# Designing a minibinder for a DUF3052 domain-containing protein

Our target is a DUF3052 domain-containing protein from the Bacteroidota/Chlorobiota group.

Target sequence: MNKEQLLKKLRLEGEQAVLIVNAPKEYLTLLGARKYSTKPLKSDEGKYDFVQLFSSSQTQLEKLVVQCSKVGKYNCIFWACYPKGGGMIKTDIRRDSVWTALEKAGLHPVSQVAIDETWSALRGRPPEMVGKKDEADSSTEADT

Starting binder sequence: MIEEIERAERVIRRYLREIENLSKSEIEDLLMEVKIMFHNFKYRYEREVRRYRNGDEGGEGNEWLRELRKFIIFLEELIDILEKMLE

Computed backbone of the complex, before any changes:
């Protein structure tokens, strides 16, 4: 997969405050020299424009979604990443349980992206923002 | 916009043309994509209906609402089919 195409689909941009939690080494290597934080601190309420978390257990997923939602800005870009079904990573996470975890934290799923052959990402937004375009995504051709 | 519906429909139909060749994992991915579309368009539909009932002149027109409703029904039927395929 092309690195720049993936980052564009994830809406990861250079001027964002970025939090990436529990990411696999391969993903972090792909990001290169981009700046990001890795720990959701309570003191960071509303700090981040872009929040991405990785989990292979349902219990951890639910905990991280709640923690990370508190440190993201209202309507920030929020990704919950989980292992693909039938892949190499053993997991108790199912697609509907990721959906439910987001909803419990007040976020409704609005898109998904295949990060690689191992990981998928599900984007959540506040319910009142569902179906509305992002301010940075004014072009209908931005989705490649 | 109606253009958005047409684009979404083209993507879905591409998958459907080869549905017999899709793995269970690929069918699961398609189901998630269709559920996301259904959710997004349903929220948008409900919001525009409320605007129309409240006399909000800035909302989408009746033609748009009819096309959106038809697409939502199509997505709902497709979800049911895909879920049965995964049983």
């Amino acid at each position: 997969m092309n690195k720049e195409q993936l980052l564009k689909k994830l809406r990861l941009e250079g001027e964002q405050a970025v939090l990436i939690v529990n990411a696999p080494k391969e993903y972090l290597t792909l990001l290169g020299a981009r700046k990001y934080s890795t720990k959701p601190l309570k003191s960071d309420e509303g700090k981040y424009d872009f929040v991405q978390l990785f989990s292979s257990s349902q219990t951890q997923l639910e905990k991280l979604v709640v923690q990370c939602s508190k440190v993201g800005k209202y309507n920030c870009i929020f990704w919950a990443c989980y292992p693909k079904g039938g892949g190499m990573i053993k997991t108790d996470i199912r697609r509907d349980s990721v959906w439910t975890a987001l909803e419990k934290a007040g976020l409704h799923p609005v898109s998904q992206v295949a990060i690689d052959e191992t990981w998928s990402a599900l984007r959540g937004r506040p319910p009142e923002m569902v179906g509305k375009k992002d301010e940075a995504d004014s072009s209908t051709e931005a989705d490649t | 916009m109606i253009e958005e519906i047409e684009r979404a429909e083209r993507v879905i139909r591409r998958y459907l043309r080869e549905i017999e060749n899709l793995s269970k994992s690929e069918i699961e991915d398609l189901l998630m994509e269709v559920k996301i579309m259904f959710h997004n368009f349903k929220y948008r539909y409900e919001r525009e209906v409320r605007r129309y009932r409240n006399g909000d002149e800035g909302g989408e027109g009746n033609e748009w609402l009819r096309e959106l409703r038809k697409f939502i029904i199509f997505l709902e039927e497709l979800i049911d089919i895909l879920e049965k395929m995964l049983e």

Every structure and binding effect we discuss is a computed prediction rather than a measurement.

## His39 to Ser

We begin with binder His39 to Ser. The histidine, in the binder's second helix, rests against target Trp99 and His108.

This substitution is expected to enhance affinity, and the candidate becomes the baseline. Serine keeps both neighbors and adds a hydrogen bond to His108, so a small polar group may suit this spot better than a ring.

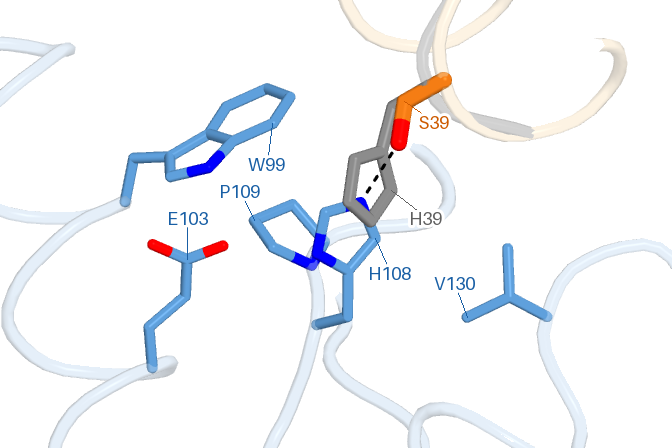
Binder His39 to Ser near target Trp99 and His108, with the old side chain gray, the new one orange and target residues blue. Throughout, dashed lines are the polar contacts of just the one model drawn; the text goes by what most predictions agree on, which may be fewer bonds.

## Arg47 to Leu

Further along that helix, we change Arg47 to Leu. The arginine hydrogen-bonds to the backbone of target Val130 and lies against Lys132, both in a loop.

Expected affinity falls, so we keep arginine. Leucine makes no lasting contact with the target, probably because it has neither the reach nor a hydrogen-bond donor.

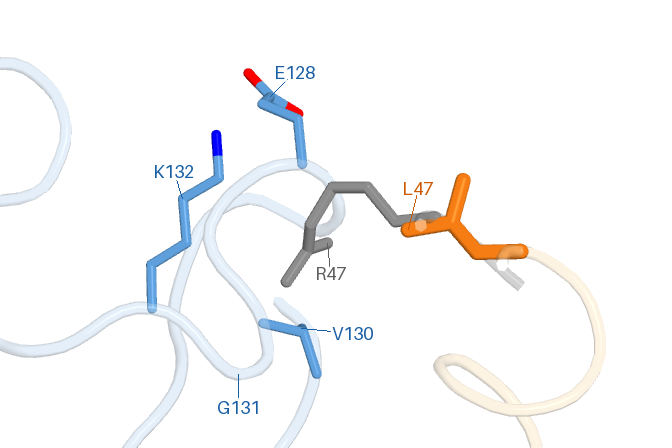
Binder Arg47 to Leu beside target Val130 and Lys132.

## Tyr43 to Ile

Now take Tyr43 to Ile. The binder's tyrosine sits against target His108, Pro127 and Val130.

Here we expect greatly enhanced affinity, and isoleucine joins the baseline. It retains His108 and Val130 but gives up Pro127. Binder Asn40 gains a hydrogen bond to the backbone of target Pro109, while binder Ser39 loses its packing against His108. A compact hydrophobic side chain may let the helix settle more favorably.

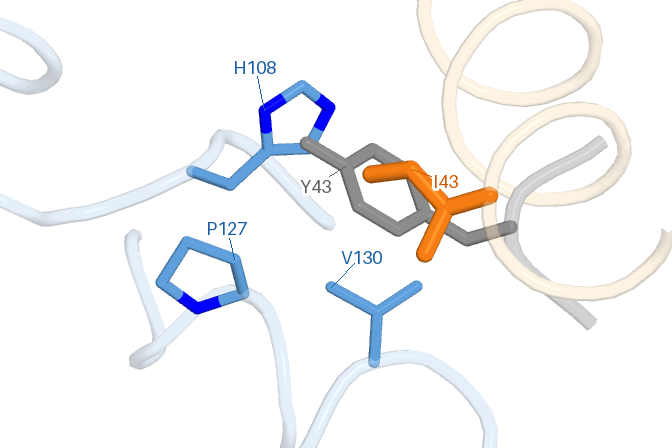
Binder Tyr43 to Ile among target His108, Pro127 and Val130.

## Lys24 to Arg, Ser25 to Glu, Met32 to Phe

This candidate combines Lys24 to Arg, Ser25 to Glu and Met32 to Phe. Lys24 has no regular target partner, Ser25 grazes target Arg95, and Met32 nestles among target Arg95, Trp99, Gln112 and Leu122.

Together they are expected to enhance affinity, and all three enter the baseline. Phe32 keeps methionine's neighbors, Glu25 brushes target Gly85 and Arg95, and Arg24 stays clear. Binder Arg51 also comes near the like-charged target Lys132. The ring may fill its site better, but we cannot separate the contributions.

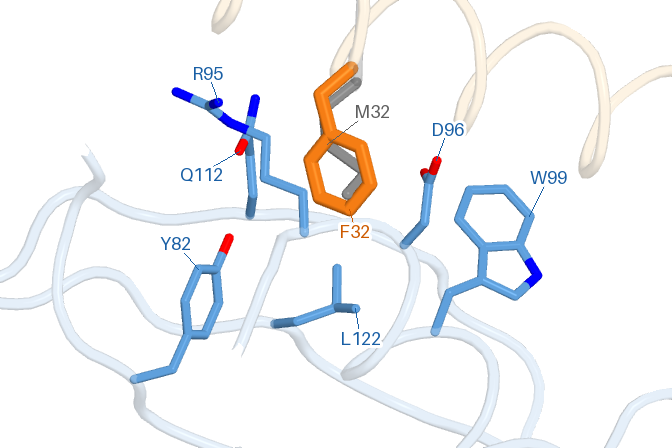
Binder Met32 to Phe among target Arg95, Trp99, Gln112 and Leu122.

## Val11 to Glu

Over in the binder's first helix, we try Val11 to Glu. The valine has no persistent target contact.

Expected affinity is essentially unchanged, and the baseline stands. Glutamate also stays away from the target, which likely explains it. Binder Arg51 no longer approaches target Lys132, with no evident benefit.

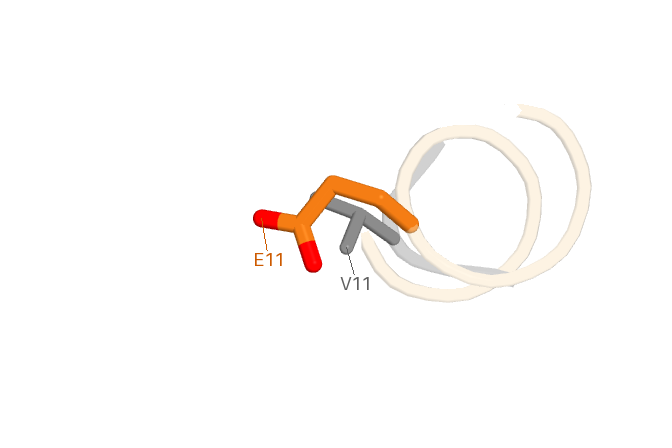
Binder Val11 to Glu, with no target residue close enough to draw.

## Glu25 to Asp, Phe32 to His, Ile43 to Glu

Next come Glu25 to Asp, Phe32 to His and Ile43 to Glu. Glu25 skims target Gly85 and Arg95, Phe32 occupies the site beside target Trp99 and Leu122, and Ile43 meets target His108 and Val130.

The combination is expected to reduce affinity sharply, and we discard it. No reliable bound arrangement emerges. Making two hydrophobic contact residues polar is a plausible cause, though no single substitution can be blamed.

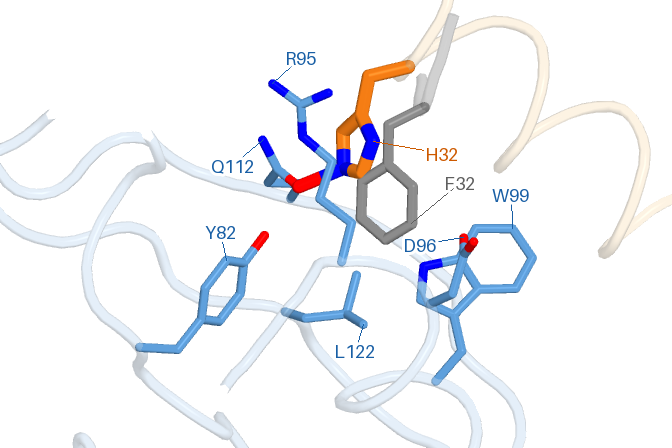
Binder Phe32 to His near target Arg95, Trp99 and Leu122.

## Glu28 to His, Asp29 to Ser, Glu33 to Asp

Consider Glu28 to His, Asp29 to Ser and Glu33 to Asp. The first two acids form salt bridges with target Arg95, and Glu33 hydrogen-bonds to target Gln112.

We expect about the same affinity and keep the baseline. His28 only grazes Arg95, but Ser29 and Asp33 both hydrogen-bond to Gln112. Binder Glu25 takes up a salt bridge with Arg95, and binder Ile36 adds contact with target Pro109. These new interactions may offset the losses.

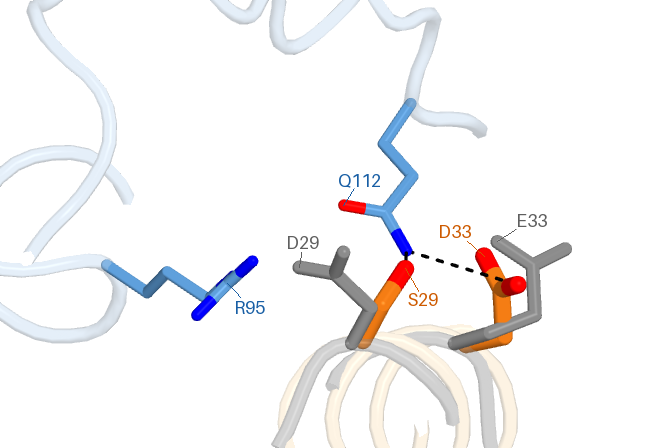
Binder Asp29 to Ser and Glu33 to Asp near target Arg95 and Gln112.

## Arg44 to Lys

What about Arg44 to Lys? The binder's arginine lies along target Val130 and Gly131.

Predicted affinity holds level, so arginine stays. Lysine trades that packing for a hydrogen bond to the Gly131 backbone. Elsewhere, binder Glu25 pairs with target Arg95, and binder Phe32 loses touch with target Gln112. The exchanges seem to balance.

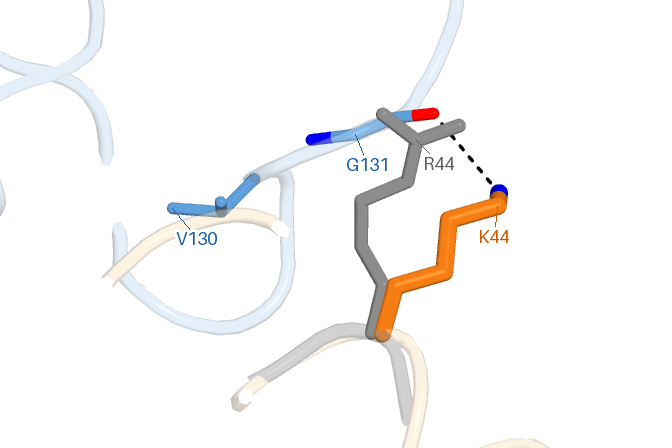
Binder Arg44 to Lys beside target Val130 and Gly131.

## Ile36 to Tyr

We move to the middle of the interface with Ile36 to Tyr. The isoleucine fits against target Trp99 and the strand residues Val110, Ser111 and Gln112.

A large reduction in affinity is expected, and isoleucine remains. Tyrosine touches the same residues, but binder Glu28 loses its salt bridge with target Arg95, and binder Glu33 its hydrogen bond to Gln112. The larger ring probably pushes the helix out of place.

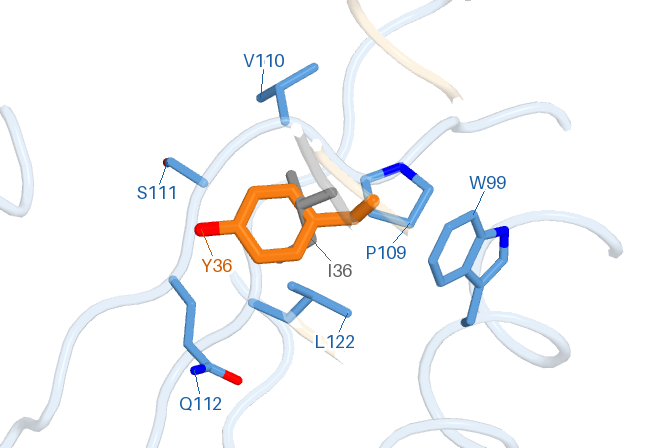
Binder Ile36 to Tyr against target Trp99, Val110, Ser111 and Gln112.

## Ile36 to Trp

At the same position, we try Ile36 to Trp, again replacing the side chain that meets target Trp99, Val110, Ser111 and Gln112.

This too is expected to reduce affinity greatly, and we set it aside. The binder has no dependable predicted placement. Taken with tyrosine, this suggests too little room for a large aromatic ring.

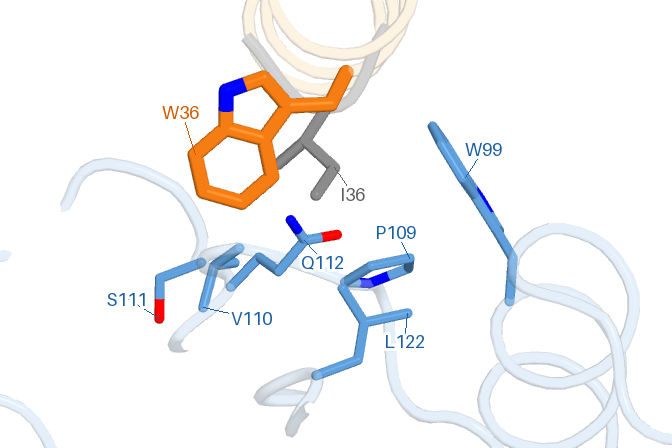
Binder Ile36 to Trp near target Trp99, Val110 and Gln112.

## Ile43 to Arg

Our next substitution is Ile43 to Arg, where the binder's isoleucine contacts target His108 and Val130.

It is expected to reduce affinity, so the baseline is retained. Arginine keeps both neighbors, but binder Asn40 shifts its hydrogen bond from the backbone of target Pro109 to that of Val110. Binder Glu25 gains contacts with target Gly85 and Arg95, evidently without compensating. Like tyrosine, arginine may be too large and polar here.

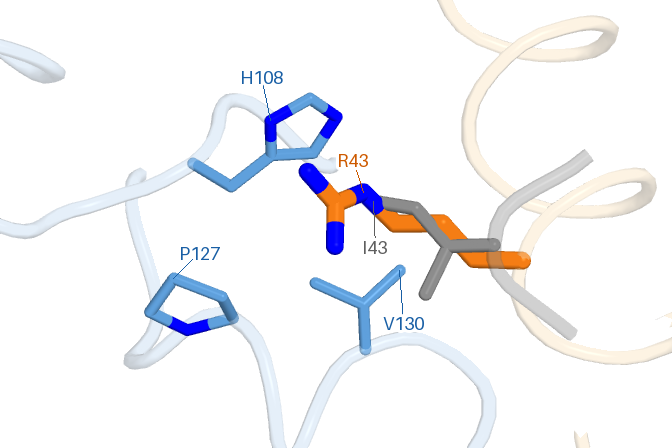
Binder Ile43 to Arg among target His108, Pro127 and Val130.

## Glu25 to Gln, Lys35 to Met, Arg47 to Ala

Here we combine Glu25 to Gln, Lys35 to Met and Arg47 to Ala. Glu25 lightly contacts target Gly85 and Arg95, Lys35 leans on target Trp99, and Arg47 bonds to the backbone of target Val130.

Reduced affinity is the expectation, and none is adopted. Gln25 still brushes Arg95 and Met35 still meets Trp99, but Ala47 loses the target. Binder Glu28 swaps its salt bridge with Arg95 for a backbone hydrogen bond. The loss at position 47 echoes the leucine result, although the other substitutions may contribute.

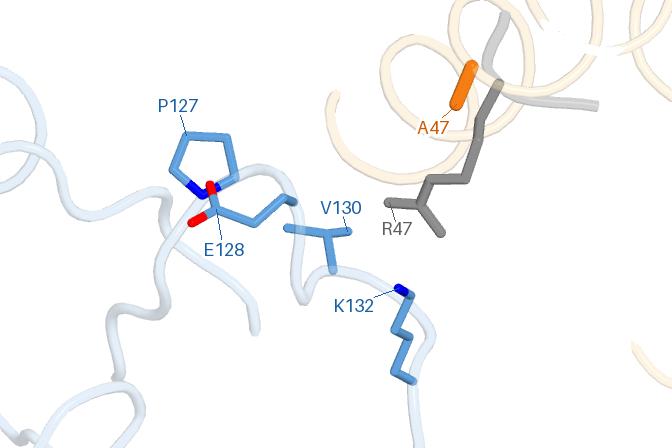
Binder Arg47 to Ala near target Glu128, Val130 and Lys132.

## Arg44 to Ser

We return to binder position 44 with Arg44 to Ser, shortening the side chain that runs along target Val130 and Gly131.

No appreciable change in affinity is expected, and we stay with the baseline. Serine only skims those residues, while binder Glu25 pairs with target Arg95. With lysine also tolerated, arginine's packing here appears dispensable.

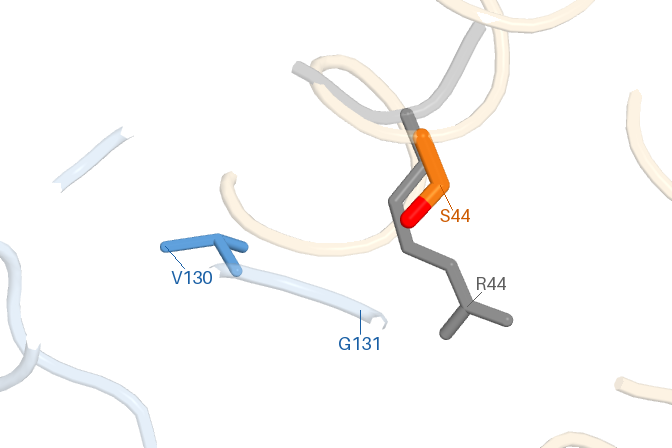
Binder Arg44 to Ser beside target Val130 and Gly131.

## Phe32 to Tyr, Lys35 to Gln, Arg47 to Lys

Now look at Phe32 to Tyr, Lys35 to Gln and Arg47 to Lys. Phe32 contacts target Arg95, Trp99, Gln112 and Leu122, Lys35 rests on Trp99, and Arg47 bonds to the target's Val130 backbone.

Expected affinity drops steeply, and the candidate is dropped. Tyr32 keeps its neighbors and adds a hydrogen bond to the Arg95 backbone, Gln35 scarcely reaches Trp99, and Lys47 bonds to the backbone of target Glu128 instead. Binder Asn40 switches from target Pro109 to Val110. Weaker packing or the cost of burying a hydroxyl could matter, but the effects are entangled.

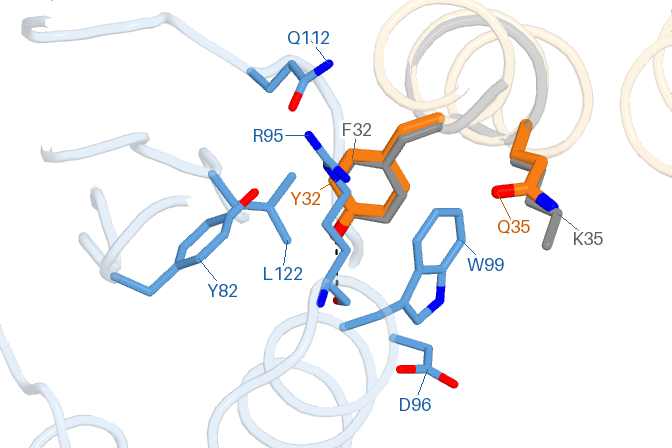
Binder Phe32 to Tyr and Lys35 to Gln near target Arg95 and Trp99.

## Glu28 to Gln

With Glu28 to Gln, we neutralize a binder residue that forms a salt bridge with target Arg95.

Affinity is expected to stay much as it was, and the baseline continues. Glutamine makes only glancing contact with Arg95. The bridge seems expendable, perhaps because binder Asp29 also pairs with that arginine.

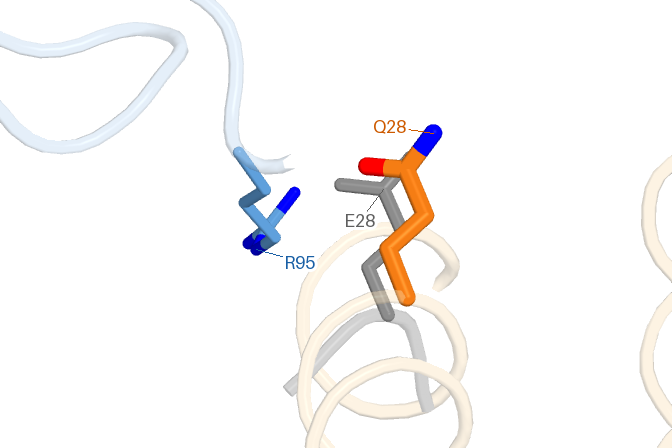
Binder Glu28 to Gln beside target Arg95.

## Phe32 to Glu, Ser39 to Asn, Arg44 to Leu

This candidate carries Phe32 to Glu, Ser39 to Asn and Arg44 to Leu. Phe32 sits by target Trp99 and Leu122, Ser39 touches Trp99 and bonds to target His108, and Arg44 flanks target Val130 and Gly131.

We expect severely reduced affinity and carry none forward. The prediction yields no trustworthy complex. Placing a charge in phenylalanine's largely hydrophobic site is a likely cause, though it is not tested alone.

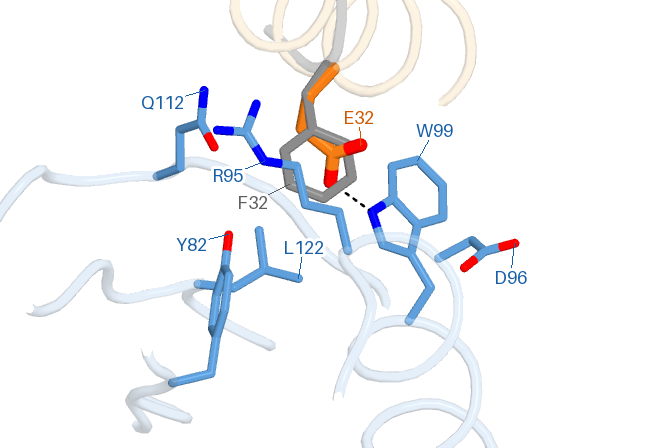
Binder Phe32 to Glu near target Arg95, Trp99 and Leu122.

## Asn40 to Met

Let's turn to Asn40 to Met. The asparagine hydrogen-bonds to the backbone of target Pro109 and touches target Val110 and Val130.

The substitution is expected to reduce affinity, so we keep asparagine. Methionine preserves the valine contacts but loses the hydrogen bond, which suggests that packing alone is not enough here.

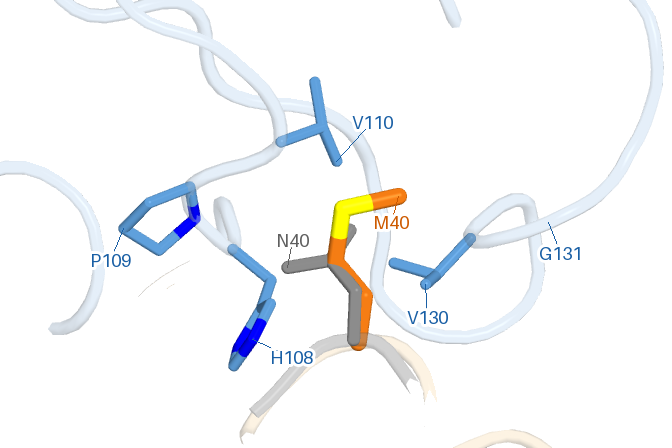
Binder Asn40 to Met among target Pro109, Val110 and Val130.

## Lys35 to Asn

In Lys35 to Asn, we replace the binder lysine that lies against target Trp99.

Predicted affinity declines, and lysine stays. Asparagine still touches the ring, but binder Glu28 and Glu33 lose their links to target Arg95 and Gln112, respectively. A longer side chain may cover tryptophan better and help seat the helix.

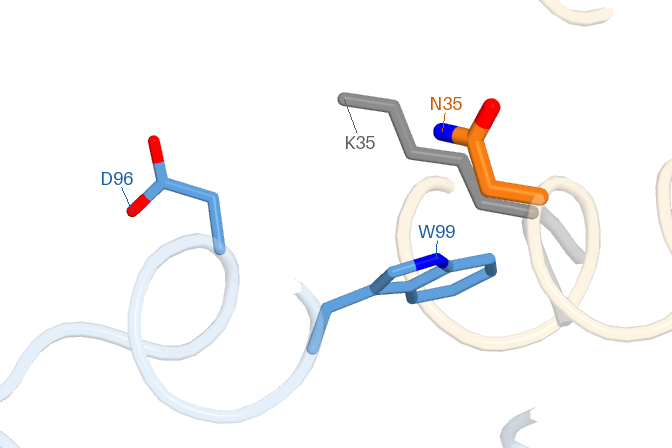
Binder Lys35 to Asn near target Asp96 and Trp99.

## Asn40 to Asp, Arg44 to Leu, Arg47 to Ile

Take Asn40 to Asp, Arg44 to Leu and Arg47 to Ile. Asn40 and Arg47 bond to the target backbone at Pro109 and Val130, respectively, while Arg44 lies along Val130 and Gly131.

These are expected to reduce affinity substantially, leaving the baseline in place. Asp40 keeps its valine contacts but bonds to target His108 instead, Leu44 disengages, and Ile47 just grazes target Glu128. Losing both backbone hydrogen bonds may explain much of the combined effect.

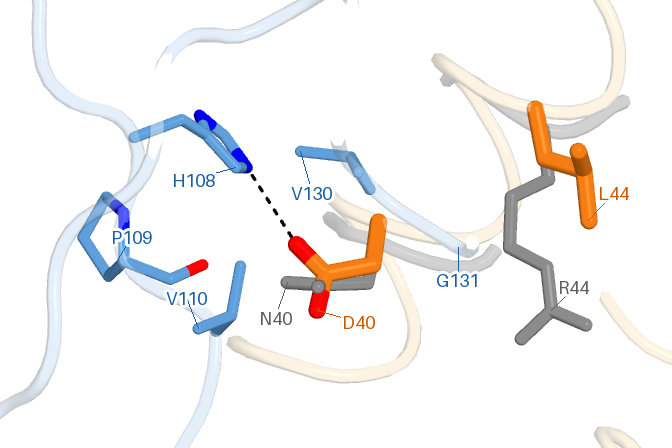
Binder Asn40 to Asp and Arg44 to Leu near target His108, Pro109 and Val130.

## The resulting design

Our best design carries Lys24 to Arg, Ser25 to Glu, Met32 to Phe, His39 to Ser and Tyr43 to Ile. Its interface is confidently predicted, and its expected affinity is far higher than at the start.

Final binder sequence: MIEEIERAERVIRRYLREIENLSREEIEDLLFEVKIMFSNFKIRYEREVRRYRNGDEGGEGNEWLRELRKFIIFLEELIDILEKMLE

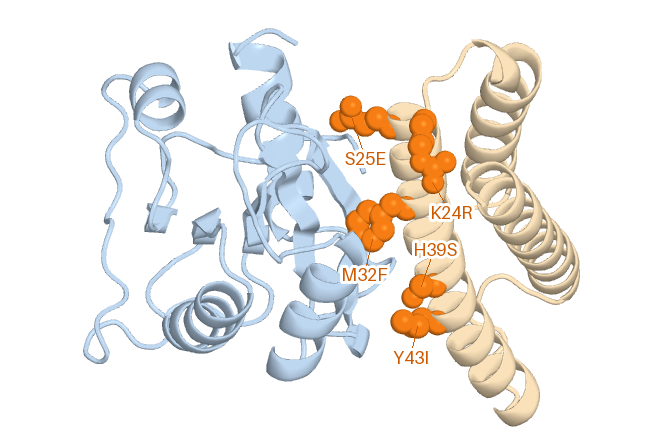
The final complex, with the target pale blue, the binder pale orange and side chains that differ from the start as orange spheres.

So what does this target want? The predictions favor one helical face with well-sized hydrophobic side chains: Ile36 against target Trp99 and the neighboring strand, Ile43 against target His108 and Val130, and Phe32 by target Leu122, though phenylalanine is never tested alone. They also favor a long Lys35 over the target's tryptophan, a small Ser39 bonding to His108, and hydrogen-bond donors at binder Asn40 and Arg47 that reach the target backbone.

Binder positions 11, 28 and 44 appear more forgiving, as do 29 and 33 in the one combination tried. The predictions argue against large aromatics at 36, tyrosine or arginine at 43, asparagine at 35, and nonpolar replacements at 40 or 47. On the evidence of combined substitutions only, they also disfavor polar or charged groups at 32.